# Shaping a minibinder against an NYN domain protein

The target is an NYN domain-containing protein from Acetobacteraceae, and the sequence used may cover just one domain. Its site combines a hydrophobic patch, largely on helices, with strands and loops bearing several charged residues.

Target sequence: MLASIFRPTDRTALFIDGASLHHGARNLDFEVDFHALHTVFKESTDFKRAYYYAALPETEDYSPLRPLTDWLAYNGYCLVTKPARAFSDGNGRRRVKGNVNVEMAVDLISQAGRLDHAVLISGESDLRRAVEEAQARGTRVTVISSLRTQPPMIGDDLRRQADTFVELADIACHFTRNPAGNR

Starting binder, 71 residues: NSFSSLSDFDLSDQIDFALNILRQMADNGQPQEAMRVLYGIEDFFSELADDDDIRKIRDVKEWLESAVENQ

Modelled complex:
Amino acid sequence: MLASIFRPTDRTALFIDGASLHHGARNLDFEVDFHALHTVFKESTDFKRAYYYAALPETEDYSPLRPLTDWLAYNGYCLVTKPARAFSDGNGRRRVKGNVNVEMAVDLISQAGRLDHAVLISGESDLRRAVEEAQARGTRVTVISSLRTQPPMIGDDLRRQADTFVELADIACHFTRNPAGNR
Amino acid sequence: NSFSSLSDFDLSDQIDFALNILRQMADNGQPQEAMRVLYGIEDFFSELADDDDIRKIRDVKEWLESAVENQ
């Protein structure tokens, strides 16, 4: 239940690692409703900002996913994007190279003195030290990820660092897309 | 022993993100814009996507074509 982590007067920001959210949604078998996700936070807290971080496959002249991130921006998300490369690994799997850990860490720490609560959708261990720093600056940190995927999306060190860990599967009902007409 | 690095992630997750947003664009009354974006995604990812991803893109394309015609 998301209500247990929110305090209506807490200055709150949401930090979304896009790759983490979509990997979790895929593996937990739901589709994200980005309107509903934003609304849950905006209506439950003194909501300051939602950030969406993504490394996007593109060429020098063409960014095919840019219109989709523009749509997110129109719907209330502050975009933090960077170019990425798609490639095939040694096993023939198609991968996207790039992560947003530095960008998230910088923004989290930069906001820390101005936030009562930071909510991260990510399982990246590289964020542990940034969470520790935000906490030292007086910001409570909730991490949303999943232990129910195979393999789990979050390691012990980040989960233990967070003030609160929230299982994505337990809250997905608040922002799952229901197909139009639901028939 | 740690799962926690996503420095490289499945292209399929990016494609699923894209298709999810396209459906929401159509739901919000923008099926023609969603179709235009889908053509760009199809063109860019056609050589990178596996057969399953190609089929998912095609299914959304057909769904969007119906949504455009019913406007």

All structures and binding outcomes here come from prediction, not measurement.

The binder begins with a loop lying along target R95 to G98. Helix 1 crosses target F34, L68, W71 and L72, helix 2 meets the target loop around P57, and helix 3 sits at the margin. Each variant changes the running best, initially the starting binder, and “position” always refers to the binder.

## 1. Positions 9 and 23

We change F to I at position 9, a loop residue resting on target A19 and V96, and R to W at position 23, on helix 1 beside the like-charged target R177. If we introduce both, we see looser predicted binding. Isoleucine keeps the backbone hydrogen bond to V96 but no longer packs against it, while tryptophan reaches target R183. Lost packing, here and elsewhere, may outweigh any relief of repulsion.

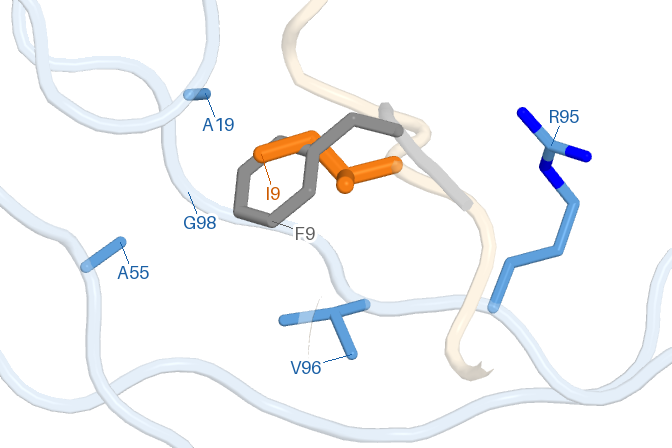
F to I at position 9 near target A19 and V96, with the old side chain gray, the new one orange and target residues blue. Only one of the repeated predictions is pictured each time, with dashes for its possible hydrogen bonds; the description keeps to bonds found in a majority of the models.

## 2. Positions 6 and 63

L to D at position 6 replaces a loop residue grazing target N99 and E124, and W to Y at position 63 replaces a helix 3 residue grazing target R177. The prediction is an improvement on the running best, so both carry forward. Aspartate only brushes target R95, but tyrosine hydrogen-bonds to R177. That bond is a plausible contributor, though neither change is tested alone.

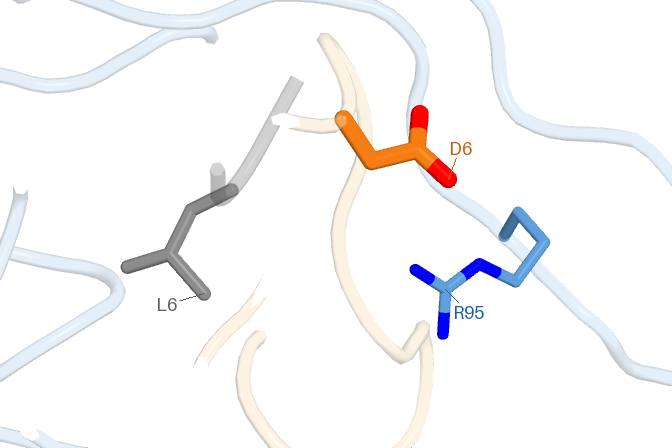
L to D at position 6 near target R95, with the old binder laid onto the new pose.

## 3. Positions 28 and 40

N to I at position 28 alters a helix 1 residue that skims target W71. G to M at position 40 alters helix 2 where its backbone hydrogen-bonds to target Y62. Under these changes, predicted binding is worse. Isoleucine packs against W71, and methionine keeps the bond while covering target Y62 and P64. Binder L48 leaves target F87, which may offset the gains.

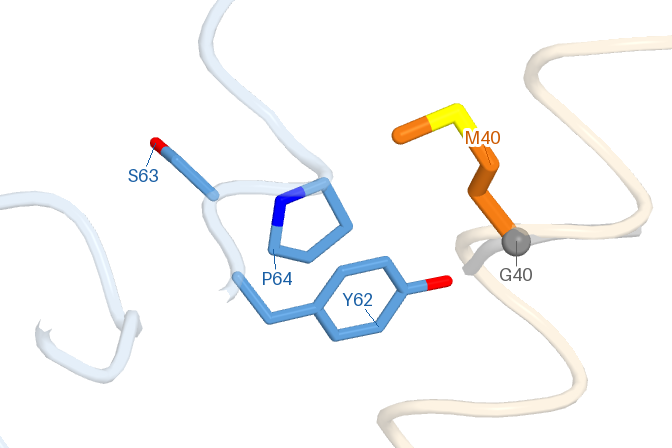
G to M at position 40 beside target Y62, S63 and P64.

## 4. Positions 9 and 44

F to M at position 9 removes the ring on target A19 and V96, and F to Q at position 44 removes a helix 2 ring spanning target P57, E58, T59, Y62 and P64. The pair seems to hurt in the model. The binder shifts, methionine trades V96 packing for target H22, and glutamine retains only Y62. The target loop probably prefers a broad hydrophobic face.

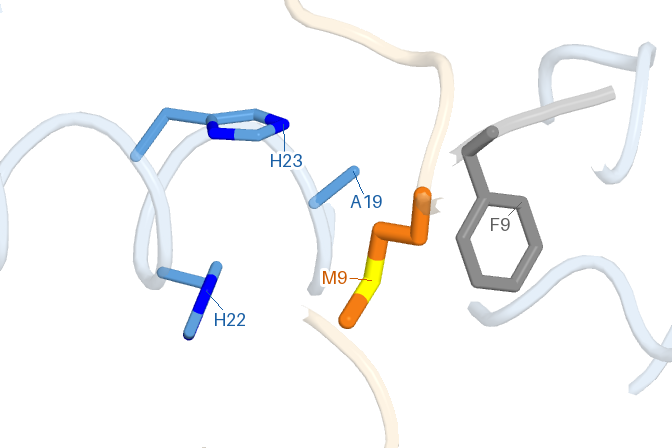
F to M at position 9 near target A19, H22 and H23, with the old binder laid onto the new pose.

## 5. Positions 48 and 70

L to I at position 48 changes a helix 2 residue nestled against target A86, F87 and R94. N to Q at position 70 falls on helix 3, with no lasting target contact. If we introduce these, we get looser modelled binding. Position 70 stays free, and isoleucine retains only a backbone hydrogen bond to R94. Leucine and isoleucine are the same size, so shape probably matters.

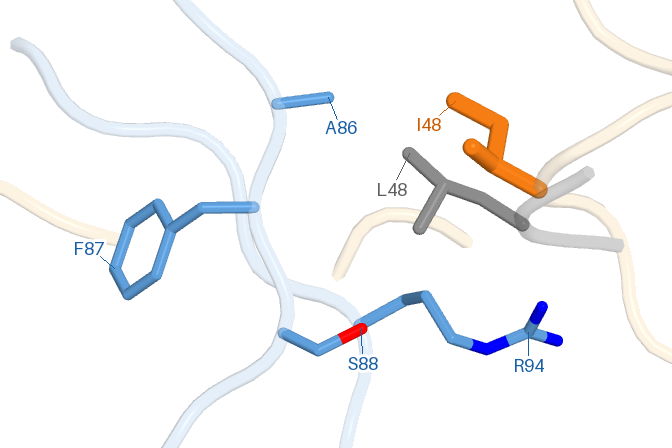
L to I at position 48 beside target A86, F87, S88 and R94.

## 6. Positions 7 and 16

S to Q at position 7 changes a loop residue paired by its backbone with target G98. D to Y at position 16 replaces a helix 1 salt-bridge partner of target R26. The computed result is about level with the running best, which stays. The backbone pairing survives, while tyrosine lies against target A25 and R26 and bonds to the F30 backbone, perhaps repaying the lost bridge.

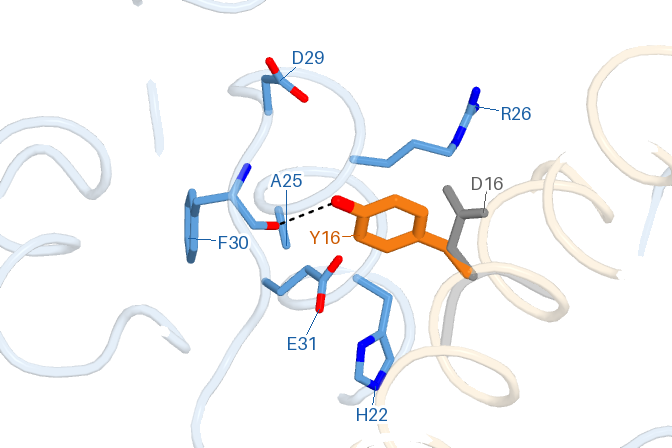
D to Y at position 16 near target A25, R26 and F30.

## 7. Positions 13 and 21

On helix 1, D to Q at position 13 replaces a residue bonded to target H23 and R26, and I to Y at position 21 replaces one seated among target F34, L68, W71 and L72. Under this pair, predicted binding is far worse. No reliable pose emerges, so there are no new contacts to read. Losing the charge beside R26 or crowding the hydrophobic patch could each be responsible.

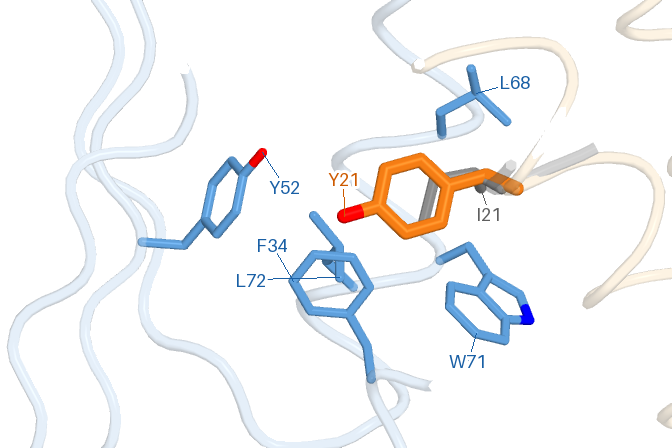
I to Y at position 21 with target F34, L68, W71 and L72.

## 8. Positions 27 and 48

D to K at position 27 reverses a helix 1 charge paired with target R177, and L to A at position 48 trims the side chain on target A86, F87 and R94. These changes seem to hurt predicted binding badly. Lysine puts positive charge beside R177, and alanine reaches only R94. Repulsion and lost packing probably both contribute.

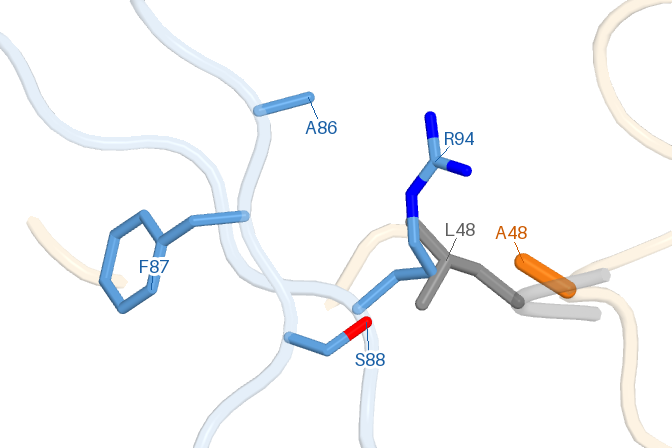
L to A at position 48 beside target A86, F87 and R94.

## 9. Positions 8 and 17

D to E at position 8 lengthens a loop residue salt-bridged to target R95. F to Q at position 17 removes a helix 1 ring from among target H22, Y52, L68 and L72. If we make both, the model gives looser binding. Glutamate keeps the bridge. Glutamine hydrogen-bonds to target Y52 and the G18 backbone but leaves the leucines, suggesting that polar bonds cannot replace hydrophobic burial here.

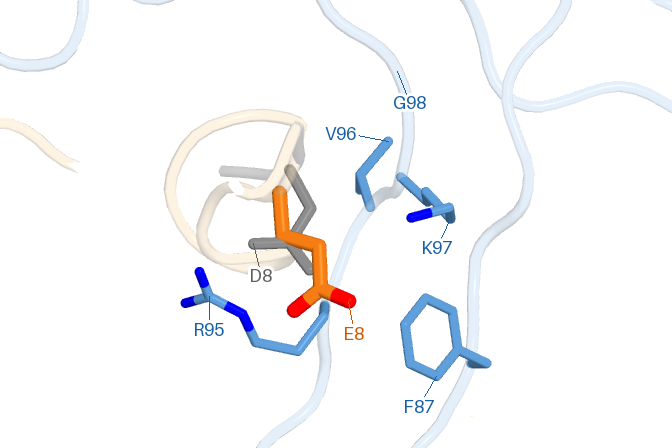
D to E at position 8 near target F87, R95 and K97.

## 10. Positions 3 and 48

F to D at position 3 changes a loop residue that just reaches target E124, and L to F at position 48 enlarges the side chain on target A86, F87 and R94. The prediction is a large regression from the running best. Aspartate finds no stable partner, and phenylalanine meets only R94. Like isoleucine and alanine, it seems unable to reproduce leucine’s fit.

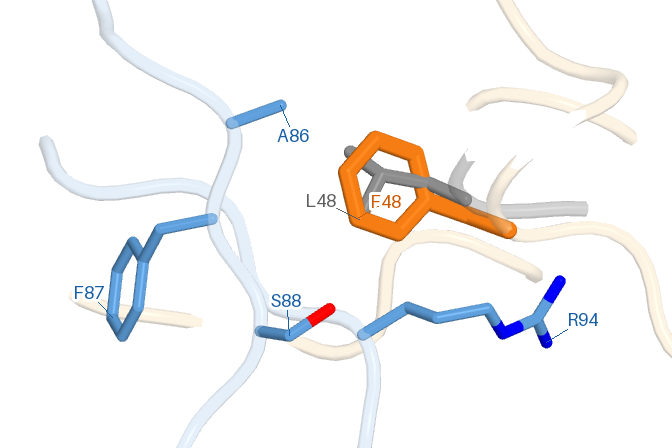
L to F at position 48 beside target A86, F87 and R94.

## 11. Positions 44 and 49

F to N at position 44 takes the ring off the target’s P57 loop, and A to Q at position 49 extends a loop residue grazing target R94. Under these changes, modelled binding is far worse. Asparagine touches only target P64, and glutamine holds nothing steadily. The binder shifts and loses backbone bonds to target R95, V96 and G98. As in variant 4, the missing ring may have anchored the pose.

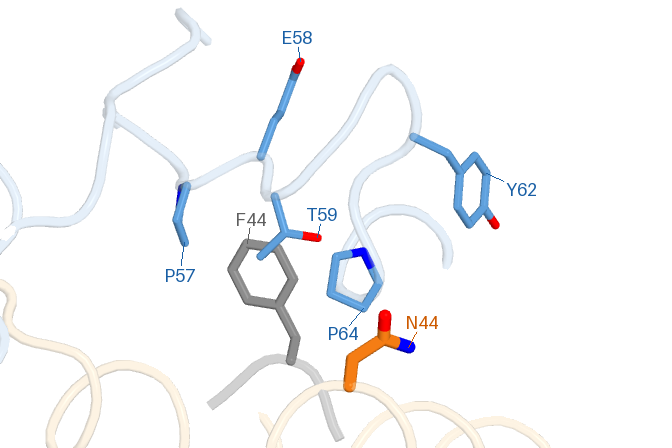
F to N at position 44 near target P57, Y62 and P64.

## 12. Positions 17 and 20

F to W at position 17 enlarges the ring among target H22, Y52, L68 and L72. N to L at position 20 replaces a helix 1 amide bonded to the target V32 backbone. The pair seems to help predicted binding, and both carry forward. Tryptophan packs against target H22, L56, L65 and L68 and hydrogen-bonds to Y52, while leucine rests on target E31. An indole offers burial and a polar bond together, which may explain the gain, although leucine could share the credit.

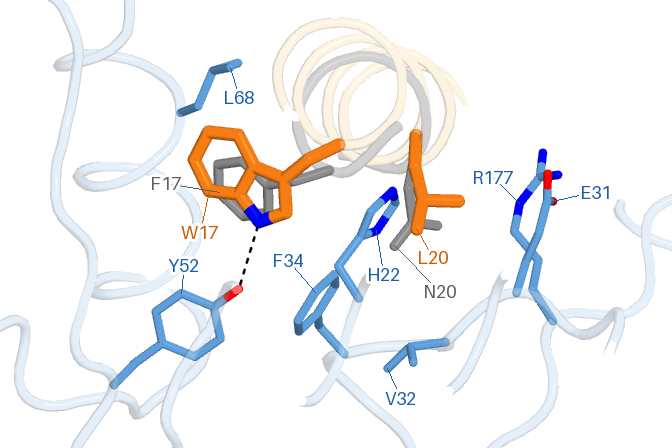
F to W at position 17 and N to L at position 20 among target H22, E31, V32, Y52 and L68.

## 13. Positions 16 and 28

D to E at position 16 lengthens the acid paired with target R26, and N to R at position 28 replaces the residue skimming target W71. If we introduce both, predicted binding holds about steady, and neither is kept. Glutamate preserves the bridge and adds target H22, while arginine bonds to target H35. Packing lost at binder L11 and L48 may cancel these gains.

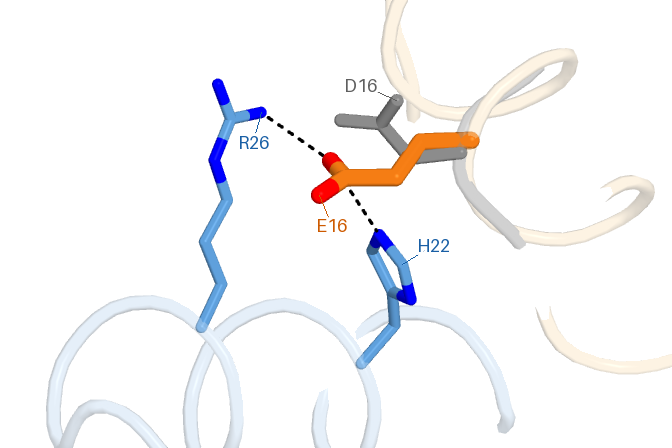
D to E at position 16 beside target H22 and R26.

## 14. Positions 7 and 28

S to G at position 7, which now lacks a stable contact, accompanies N to R at position 28, at the edge of target W71. The model shows essentially no change from the running best, which stays. Glycine restores backbone pairing with target G98, and arginine engages target H35 and W71. Binder S5 loses its bond to target E124, so the loop may simply be exchanging contacts.

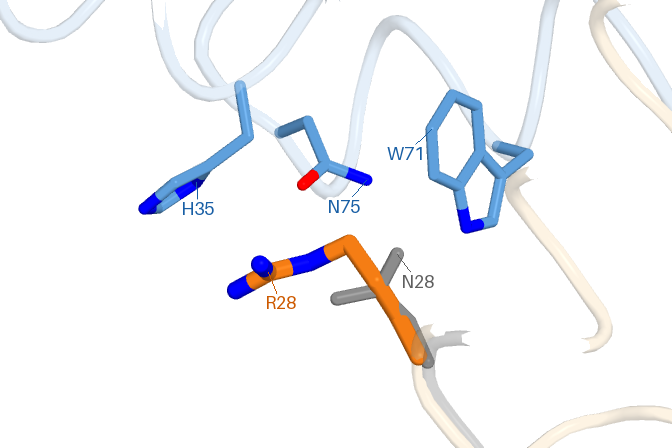
N to R at position 28 near target H35, W71 and N75.

## 15. Positions 2 and 22

S to Y at position 2 enlarges a loop residue on target I154, and L to W at position 22 enlarges a helix 1 residue on target L68. Under this pair, computed binding is far worse. Tyrosine spreads over target E124 and M153 to G155, but the new tryptophan scarcely reaches L68, and binder W17 loses it too. Bulk at position 22 may unseat helix 1.

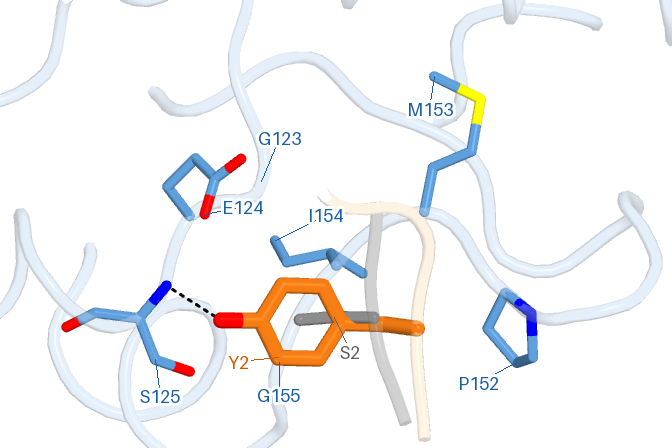
S to Y at position 2 near target E124, S125, M153 and I154.

## 16. Positions 14 and 22

Q to Y at position 14 changes a helix 1 residue against target P57 and L65, and L to F at position 22 changes the one on target L68. The changes seem to hurt in the prediction. Both rings keep those partners, and tyrosine adds target V96 and a bond to the A55 backbone. These local contacts do not explain the decline, though binder F3, S5 and F45 lose contacts elsewhere.

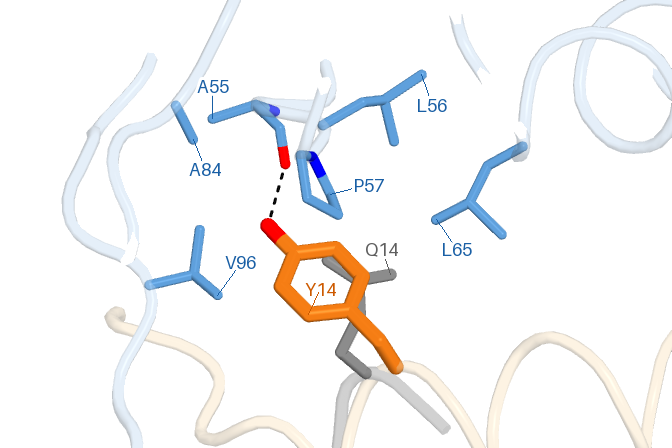
Q to Y at position 14 among target A55, P57, L65 and V96.

## 17. Positions 24 and 36

Q to M at position 24 replaces a helix 1 amide bonded to the target backbone at V32 and F34. R to E at position 36 reverses a helix 2 charge that brushes target P67. If we introduce these, we see much looser predicted binding. Methionine packs against target D33, F34 and W71, and glutamate has no lasting partner. Leaving those backbone groups without the amide is the likely cost.

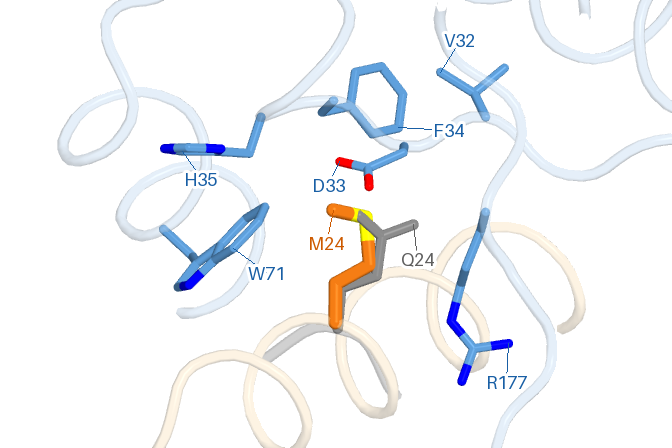
Q to M at position 24 near target V32, D33, F34 and W71.

## 18. Positions 20 and 28

L to Y at position 20 enlarges the residue on target E31, and N to W at position 28 enlarges the one skimming target W71. The prediction is a large regression from the running best. Tyrosine adds target V32 and F34, and tryptophan covers target H35 and W71. However, binder I21 leaves target L72 and binder Y63 loses its bond to target R177, so the rings may displace more useful contacts.

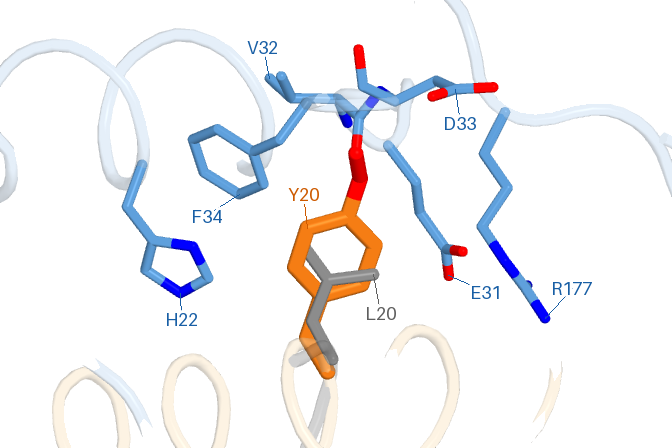
L to Y at position 20 near target E31, V32 and F34.

## The best design and what the target wants

Variant 12 is the best overall, with a confidently modelled interface and better predicted binding than the start. It carries L to D at position 6, F to W at position 17, N to L at position 20 and W to Y at position 63.

Final binder: NSFSSDSDFDLSDQIDWALLILRQMADNGQPQEAMRVLYGIEDFFSELADDDDIRKIRDVKEYLESAVENQ

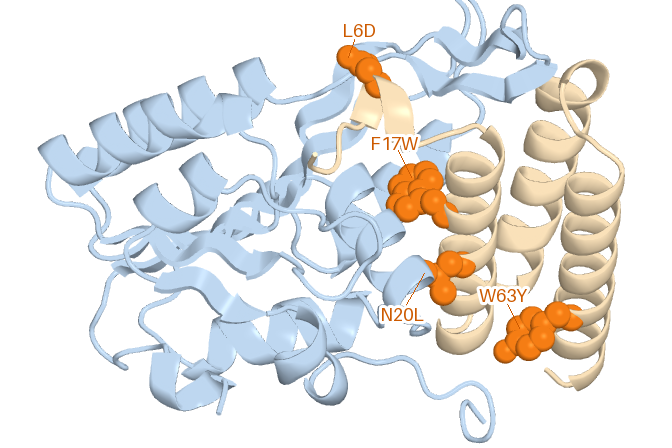
The whole final complex, with the target pale blue, the binder pale orange and side chains that differ from the start as orange spheres.

Because the changes come in pairs, preferences at single positions are inferences. The predictions favor a helix 1 that fills the target’s hydrophobic patch, with a large aromatic at position 17, best of all tryptophan among those tried, and aliphatic side chains at positions 20 to 22. On helix 2 they favor phenylalanine at position 44, against the target’s P57 loop, and leucine at position 48, against target A86 and F87.

Around that core, they favor an amide at position 24 for the target backbone, acids at positions 13 and 27 facing target R26 and R177, and tyrosine at position 63 together with aspartate at position 6. Positions 7 and 16 appear tolerant, and position 28 accepts arginine.

They disfavor replacing the rings at positions 9, 17 or 44 with nonaromatic side chains, putting rings at positions 20 to 22, or adding positive charge beside target R177. Extra contacts at the rim bring little predicted benefit when the central packing slips.